Antibody Fv variants against a bacterial rRNA maturation factor

The target is a bacterial rRNA maturation factor. The site is built mainly from two helices and the short loop between them, where acidic side chains surround a small hydrophobic patch.

Target sequence: MIKVLVTKQSNYPVKVPAIKKKLADFFTQKGIVSDAEVTVAIVGEKKMKEIGAKYLKDGKLHNVLSFVAEDVKGKFVYPPDDKIRLGEIIVCYPVAVKESIEEGVLIDERVYELIEHGALHLLGFHHEDQV

Starting Fv: VH: QVQLVQSGAEVKKPGASVKVSCKASGYTFTSKTMHWVRQAPGQGLEWMGRISPNQGITKYAPRLQDRVTMTRDTSTSTVYMELSSLRSEDTAVYYCARGGDGPTGMDYWGQGTTVTVSS VL: DVVMTQSPLSLPVTLGQPASISCKSSQSLEYRDGRYFLNWFQQRPGQSPRRLIYEVSNRDSGVPDRFSGSGSGTDFTLKISRVEAEDVGVYYCMQTVHTPYTFGQGTRLEIK

The two are predicted to dock like this:
């Protein structure tokens, strides 16, 4: 069972049920069959810049960032259970919108593509970095 | 102005792989998606997938996702499509095509690359 | 997958007469903002496809005004008001709302 938790900083119009299903199916296809949890956070530009400054020390506006559970372990004590925590994927919705317009991709498709890109990073797969 | 120039024709045996290149010019390479579309002899058009050249993010047609890989080289403004485990039904003309503004299909097309798969 | 069905598949037309090509989708092509993403392409003999119309009714640059598109929901139409010899080729509709993107099977326009 793969549990996908989606949080939104604002009323960004993302298709949460579709994201949960697609991402759970993606991890299953990649061989995650144990009870696991992943968090997806949909944020604005200000929050993404804050995260980039705090964790990457670069101050850049990223479209997607991902952090394996070990990266955040020192900041929160997880409840004692056997669940595998894959990590957190953070998507900047305004940047996703800009990219969707520029590249001719529907906003909903770009949002999920960024989520999946972040998911690949959580599993240790590497693509060319985002800007 | 906008030009998409593809690599030359290929003849392959079943089970081999083919890698087709598409060099873009006349626009900001990283600002538009690049699509791949194929056309078997005497047949219609089949969308194979697209790549966003800025980060190399891909979307593939489910029928092909286990056999197709799309990549790019931003330093040469070139995208690549590789199709593995070739079969005779993969004989086709392969087109790269630039995504338009918004989800409006493809506004500029390459000249096509003929790939023939025969024993 | 969204199935795109064109009719007719073969369209012989007398020069100067109108032509009409139907494209039907197996699902609505309406995006949540009310826009429809249905596009038309022309492939002349021996050439690469060329986009004619995007987003149902917008003609691409350099496309003659004798070409027009219309439709909504699942039903779309490409019209040529007066067919010319240069219009010979195969016409495809394409939806870009649902991945995988899909084309109609094509309509071959010929001069009779």
């Amino acid at each position: 069972m793969i549990k996908v938790l989606v949080t939104k900083q604002s009323n960004y119009p993302v298709k949460v049920p579709a994201i949960k299903k697609k991402l759970a199916d993606f991890f299953t296809q990649k061989g995650i069959v144990s009870d696991a949890e992943v968090t997806v956070a949909i944020v604005g530009e200000k929050k993404m810049k804050e995260i980039g400054a705090k964790y990457l020390k670069d101050g850049k506006l990223h479209n997607v960032l991902s952090f394996v559970a070990e990266d955040v372990k020192g900041k929160f004590v997880y409840p004692p259970d056997d669940k595998i925590r894959l990590g957190e994927i953070i998507v900047c919705y305004p940047v996703a919108v800009k990219e969707s317009i520029e590249e001719g991709v529907l906003i909903d498709e770009r949002v999920y593509e960024l989520i999946e890109h972040g998911a690949l990073h959580l599993l240790g797969f590497h693509h060319e970095d985002q800007v | 102005q906008v030009q998409l120039v593809q690599s030359g024709a290929e003849v392959k045996k079943p089970g081999a792989s083919v890698k087709v290149s598409c060099k873009a010019s006349g626009y900001t390479f990283t600002s538009k998606t690049m699509h791949w579309v194929r056309q078997a002899p005497g047949q219609g058009l089949e969308w194979m997938g697209r790549i966003s050249p800025n980060q190399g993010i891909t979307k593939y047609a489910p029928r092909l996702q286990d056999r197709v890989t799309m990549t790019r080289d931003t330093s040469t403004s070139t995208v690549y499509m590789e199709l593995s485990s070739l079969r005779s039904e993969d004989t086709a003309v392969y087109y790269c095509a630039r995504g338009g503004d918004g989800p409006t299909g493809m506004d500029y097309w390459g000249q096509g690359t003929t790939v023939t798969v025969s024993s | 997958d969204v199935v795109m069905t064109q009719s007719p598949l073969s369209l012989p037309v007398t020069l100067g007469q109108p032509a009409s090509i139907s494209c039907k989708s197996s699902q609505s092509l309406e995006y949540r903002d009310g826009r429809y993403f249905l596009n038309w392409f022309q492939q002349r003999p021996g050439q690469s496809p060329r986009r004619l119309i995007y987003e149902v009714s917008n003609r691409d640059s350099g496309v003659p005004d004798r070409f027009s598109g219309s439709g909504s929901g699942t039903d779309f139409t490409l019209k040529i008001s007066r067919v010319e010899a240069e219009d010979v080729g195969v016409y495809y509709c394409m939806q870009t709302v649902h991945t995988p993107y899909t084309f109609g099977q094509g309509t071959r326009l010929e001069i009779k």

The structures are predicted, and each effect on binding is a computational judgment of the modelled interface rather than a measurement. Numbering is sequential along each chain and follows no antibody scheme. Binder residues are marked heavy or light, and each step is compared with the parent, the best design up to that point.

In the starting model, heavy Pro103, light Tyr31 and light Phe37 gather around target Leu106 in the connecting loop. Two arginines reach the neighbouring helix, heavy Arg50 pairing with target Glu113 and light Arg32 with target Asp108.

The first step is heavy Gln55Arg in CDR-H2, where the glutamine hydrogen-bonds to target Asn63. This variant is predicted to engage the target less strongly than the parent does. It cannot be placed reliably, so the arginine's contacts are unknown. A longer, charged side chain may fit poorly where two neutral amides meet.

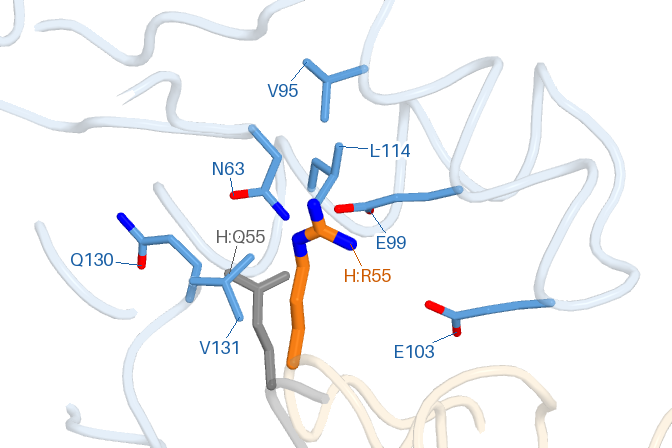
Heavy Gln55Arg is overlaid on the parent's pose, with the old side chain gray, the new one orange and target residues including Asn63, Glu99 and Glu103 blue. The close-ups each come from a single predicted structure, whose polar contacts are dashed; the discussion ignores those that don't recur across predictions.

Light Tyr31Trp alters a CDR-L1 residue that rests on target Leu106 and hydrogen-bonds to both backbone and side chain of target Asp108. If the binder takes on this mutation, engagement will likely be impaired. No dependable pose emerges, but tryptophan is bulkier and lacks the hydroxyl, so it probably cannot do both of tyrosine's jobs.

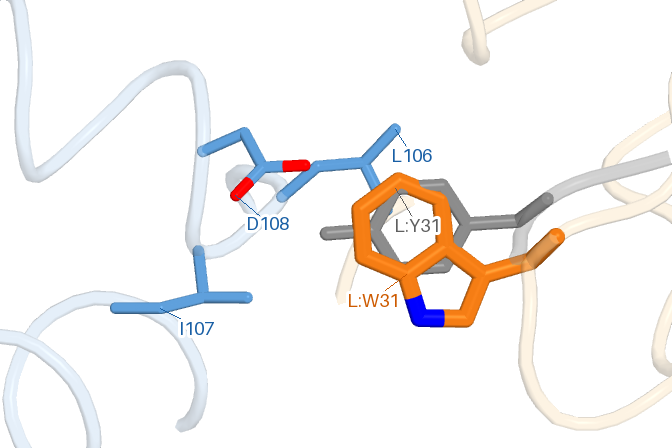
Light Tyr31Trp is shown with target Leu106, Ile107 and Asp108.

Heavy Lys32Tyr, in CDR-H1, replaces a lysine that only grazes target Glu102 and Glu103. Predicted binding after this mutation is weaker. The variant's placement is uncertain, though losing a positive charge beside two glutamates is a plausible cost even without close contact.

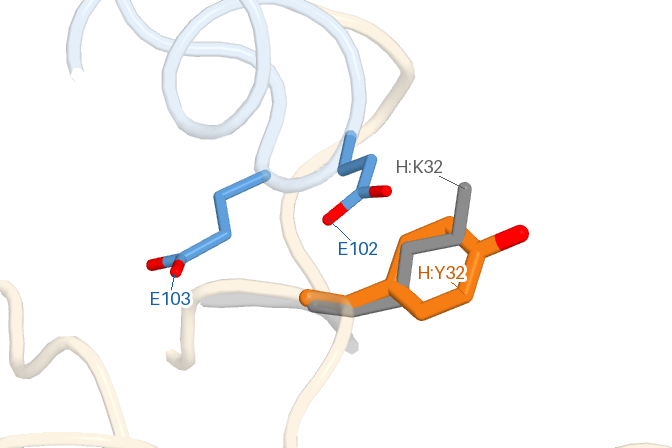
Heavy Lys32Tyr is overlaid on the parent's pose beside target Glu102 and Glu103.

Next door, heavy Ser31Lys changes a serine at the fringe of the same two glutamates. Under this mutation the interface is expected to become stronger, and the variant becomes the parent. The lysine also makes only glancing contact here, so no new bond explains the gain. Longer-range attraction to the acidic surface may be responsible.

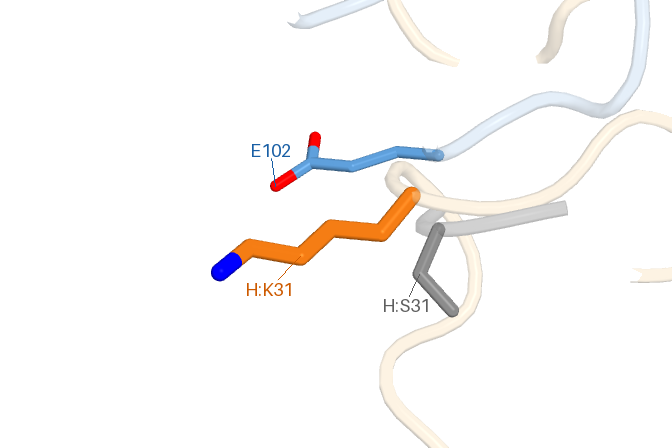
Heavy Ser31Lys is shown with target Glu102.

Light Arg32Tyr replaces the arginine that forms a salt bridge with target Asp108, lies against target Pro13 and hydrogen-bonds to that proline's backbone. In the model, this variant engages the target less strongly than the parent. The tyrosine merely brushes target Ile107 and Asp108. Light Tyr31 gains a hydrogen bond to the backbone of target Ile107, while heavy Lys32 loses one to that of target Glu102. The arginine's charge and reach are probably what is missed.

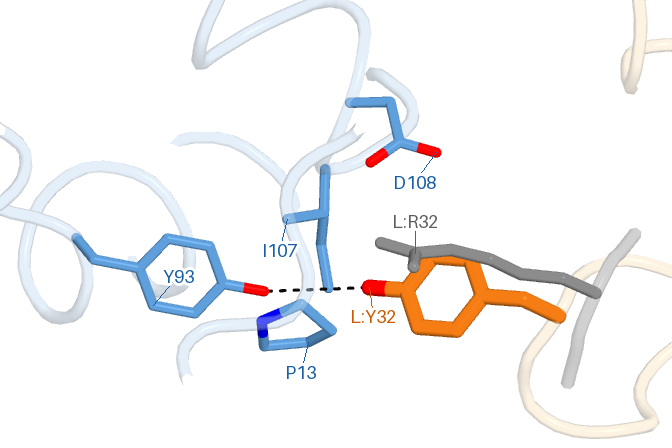
Light Arg32Tyr is shown with target Pro13, Tyr93, Ile107 and Asp108.

Light Tyr101Ser shortens a CDR-L3 side chain that hydrogen-bonds to target Glu109. With serine there, engagement will likely suffer. It makes no consistent target contact, light Tyr31 loses its bond to the target Asp108 side chain, and light Phe37 comes off target Leu106. The ring may both carry the hydroxyl within reach and brace its neighbours.

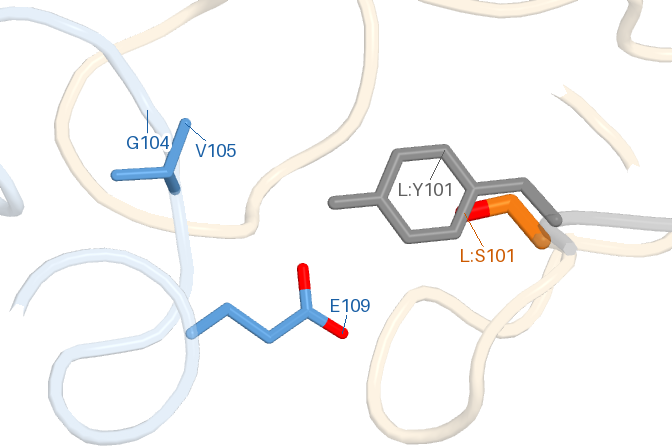
Light Tyr101Ser appears with target Gly104, Val105 and Glu109.

Heavy Thr33His changes a CDR-H1 threonine that sits against target Glu103 and hydrogen-bonds to its backbone. Computed binding afterwards is much weaker. The model offers no trustworthy pose, but an imidazole ring is probably too large for a position so close to the target's main chain.

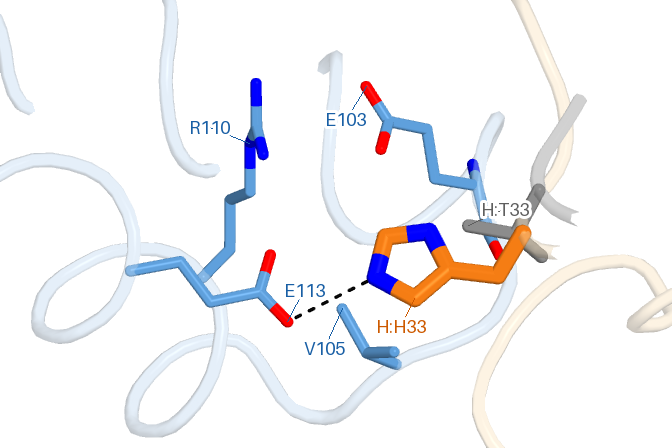
Heavy Thr33His is shown with target Glu103, Val105, Arg110 and Glu113.

Heavy Gly102Ile adds a side chain in CDR-H3, where the glycine makes a main-chain hydrogen bond with the backbone of target Ile101. Under this mutation the interface is predicted to weaken. The pose shifts, the bond disappears, and the new isoleucine just skims target Gly104. Glycine's small size and backbone freedom may let this loop settle close to the target.

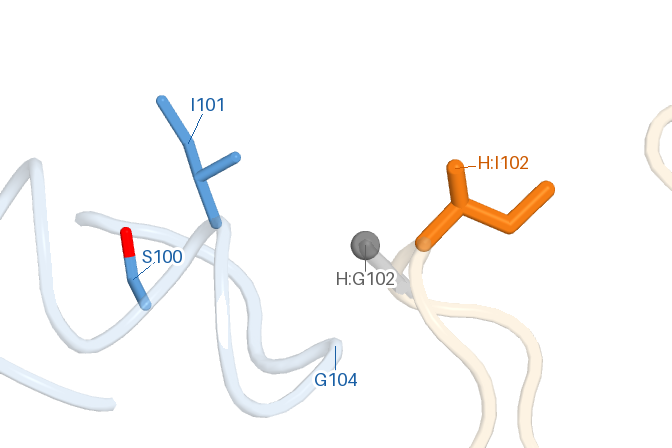
Heavy Gly102Ile is shown with target Ser100, Ile101 and Gly104.

Heavy Ile57Phe concerns a CDR-H2 residue lying against target Glu113 and His117. The variant is predicted to engage the target more strongly than the parent, and it is carried forward. Phenylalanine keeps both contacts and adds target Arg110 and Leu114, while heavy Thr33 gains a main-chain hydrogen bond with target Glu103. The target residues under the ring line one face of a helix, which a broad aromatic group likely covers better than isoleucine can.

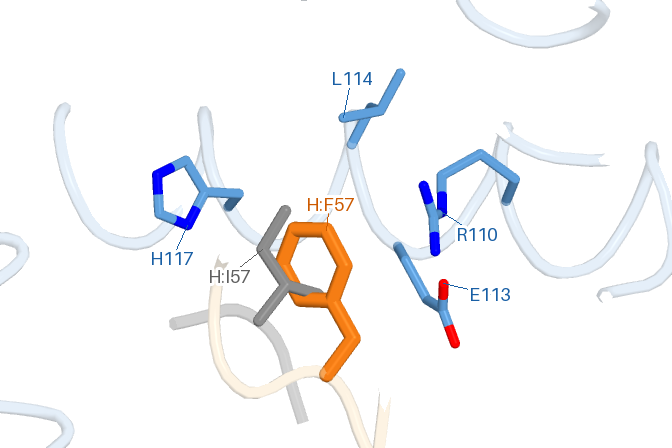
Heavy Ile57Phe is shown with target Arg110, Glu113, Leu114 and His117.

Light Val97Ala trims a CDR-L3 valine that hardly reaches target Leu106. If the binder takes on this mutation, engagement will likely be about preserved, and the parent stays. Alanine makes the same marginal contact, although light Arg32 no longer rests on target Pro13. The valine's extra methyl groups seem to contribute little.

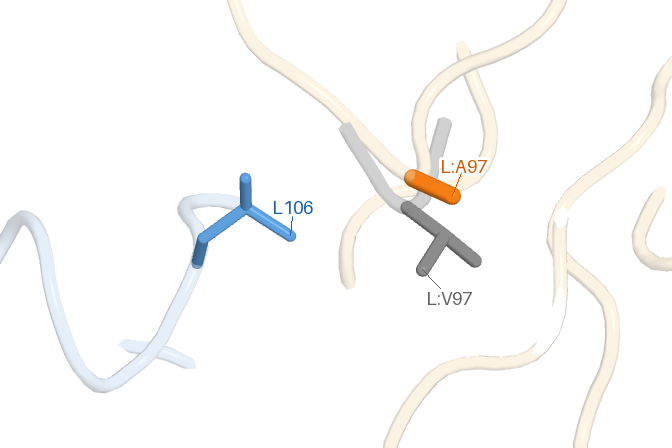
Light Val97Ala appears beside target Leu106.

Heavy Gly102Leu returns to the glycine bonded to the backbone of target Ile101. Modelled binding after this mutation is weaker. Leucine loses that bond and only grazes target Gly104. Heavy Thr104 picks up a main-chain bond to target Gly104, but heavy Thr33 loses its main-chain bond with target Glu103, suggesting that the loops rearrange to accommodate the bulk.

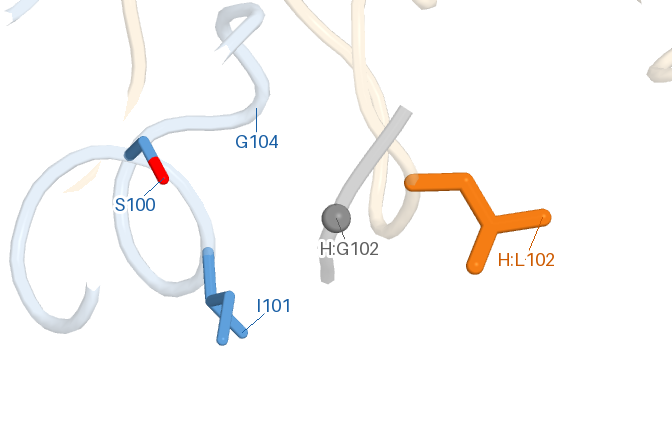
Heavy Gly102Leu is shown with target Ser100, Ile101 and Gly104.

Heavy Gly102Tyr puts an aromatic ring at the same backbone contact. Under this mutation the interface is expected to become weaker. Yet tyrosine keeps the bond to target Ile101 and leans on that residue, and heavy Pro103 gains contact with target Val105. The contacts do not explain the result; the cost may lie in the loop's conformation.

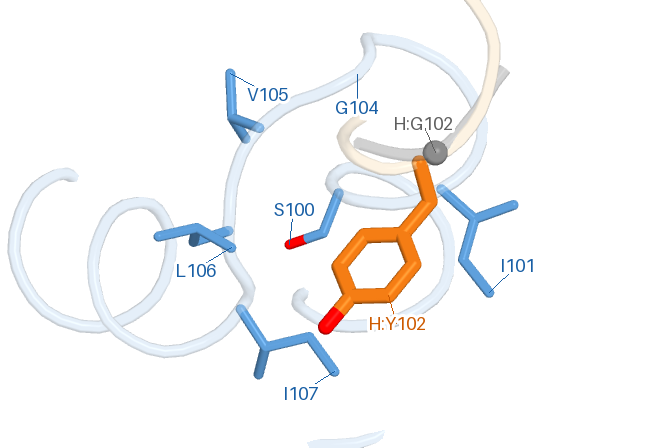
Heavy Gly102Tyr appears with target residues including Ile101, Gly104 and Val105.

Heavy Gly102Met gives this partner of target Ile101 a flexible, unbranched side chain. The variant is predicted to engage the target far less strongly than the parent. Methionine scarcely meets target Gly104, the main-chain bond is gone, and heavy Lys32 loses its bond to the backbone of target Glu102. With branched, aromatic and flexible replacements all ranking lower, the position appears to favor glycine's compactness.

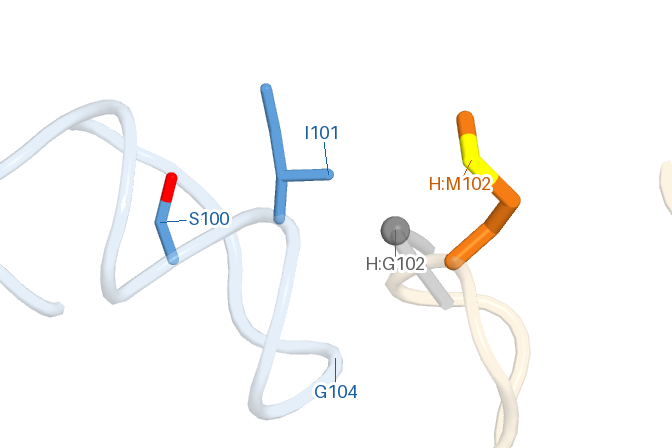
Heavy Gly102Met is shown with target Ser100, Ile101 and Gly104.

Heavy Asn54Pro changes a CDR-H2 asparagine in slight contact with target Glu103. With proline there, engagement will likely be severely impaired. Proline makes fuller contact with that glutamate, but heavy Gln55 loses its hydrogen bond to target Asn63. Proline restricts the backbone and lacks an amide hydrogen, so it may distort the turn that positions its neighbour.

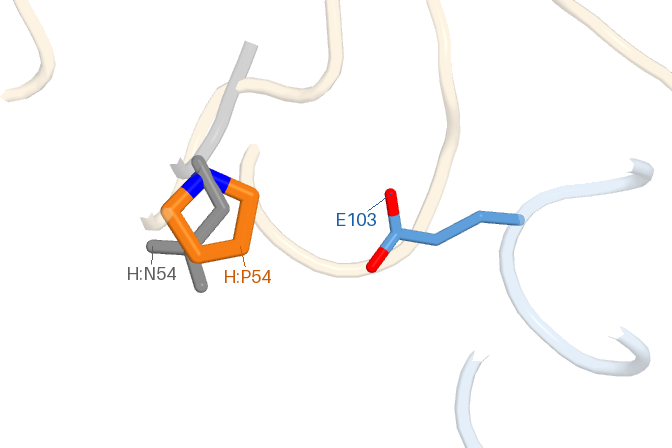
Heavy Asn54Pro appears beside target Glu103.

Heavy Arg50Gln replaces the CDR-H2 arginine that lies across target Val105 and pairs with target Glu113. Predicted binding after this mutation is much weaker, and the complex has no well-defined arrangement. Glutamine is shorter and neutral, so it cannot make the salt bridge and probably covers less of the valine.

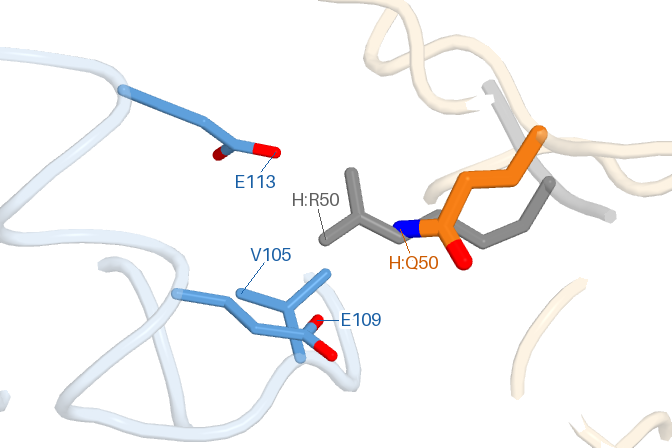
Heavy Arg50Gln is shown with target Val105, Glu109 and Glu113.

Light Arg32His revisits the CDR-L1 arginine. In the current parent it pairs with target Asp108, rests on target Pro13 and Ile107, and hydrogen-bonds to target Tyr93 and the proline's backbone. Under this mutation the computed interface becomes weaker. Histidine holds no lasting contact with the target. Like tyrosine, it presumably lacks the necessary combination of reach and positive charge.

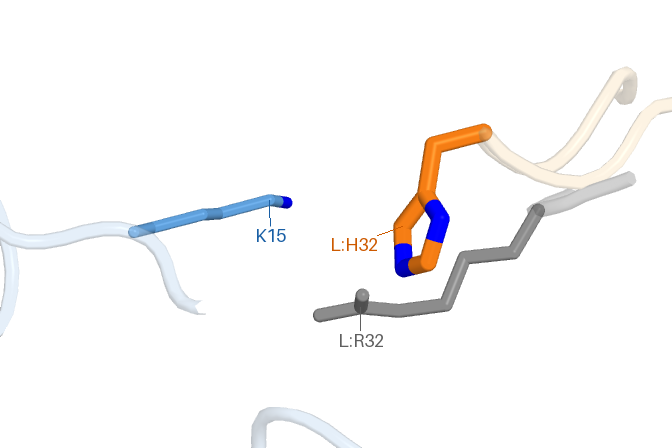
Light Arg32His is shown near target Lys15, with the parent overlaid on the variant's pose.

Heavy Gly99Ala adds a methyl group to a CDR-H3 glycine that has no consistent target contact. This variant is predicted to engage the target more strongly than the parent, and replaces it. Alanine settles against target Gly104, although heavy Ser52 loses a hydrogen bond to target Glu103 and light Arg32 loses its packing against target Pro13. The methyl probably fills a small gap and may also steady the loop.

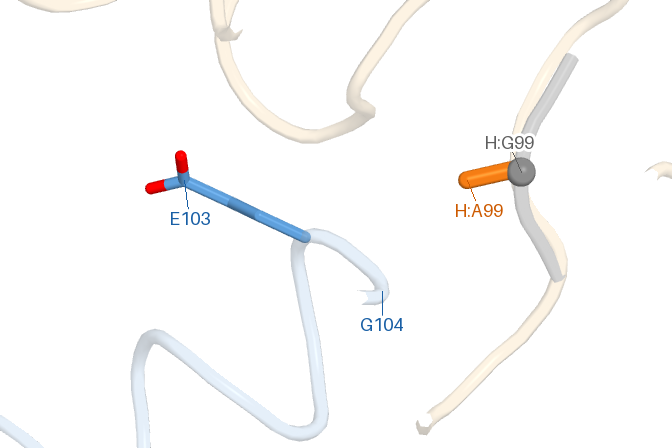
Heavy Gly99Ala is shown with target Glu103 and Gly104.

The best design of the series carries heavy Ser31Lys, Ile57Phe and Gly99Ala with an unchanged light chain. Its predicted binding ranks far above the start's, and its interface is modelled with confidence. Here heavy Lys31 does form a salt bridge with target Glu102, which supports the electrostatic reading of that mutation.

Final Fv: VH: QVQLVQSGAEVKKPGASVKVSCKASGYTFTKKTMHWVRQAPGQGLEWMGRISPNQGFTKYAPRLQDRVTMTRDTSTSTVYMELSSLRSEDTAVYYCARAGDGPTGMDYWGQGTTVTVSS VL: DVVMTQSPLSLPVTLGQPASISCKSSQSLEYRDGRYFLNWFQQRPGQSPRRLIYEVSNRDSGVPDRFSGSGSGTDFTLKISRVEAEDVGVYYCMQTVHTPYTFGQGTRLEIK

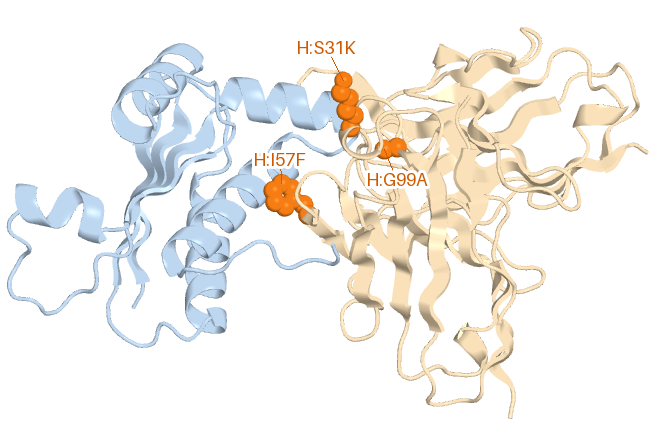
The whole final complex is shown with the target pale blue, the binder pale orange and the side chains that differ from the start as orange spheres.

Against this target, the predictions favor positive charge around the acidic rim: lysines at heavy 31 and 32 near target Glu102, arginine at heavy 50 for target Glu109 and Glu113, and arginine at light 32 for target Asp108. They favor phenylalanine at heavy 57 across the helix face, and tyrosines at light 31 and 101, whose hydroxyls can reach target carboxylates. Close to the target's connecting loop, small residues do best, with threonine at heavy 33, alanine at heavy 99 and glycine at heavy 102. Light 97 accepts either valine or alanine. The changes to avoid are removing those positive charges, adding bulk at heavy 33 or 102 or at light 31, and disturbing CDR-H2 with proline at heavy 54 or arginine in place of heavy Gln55.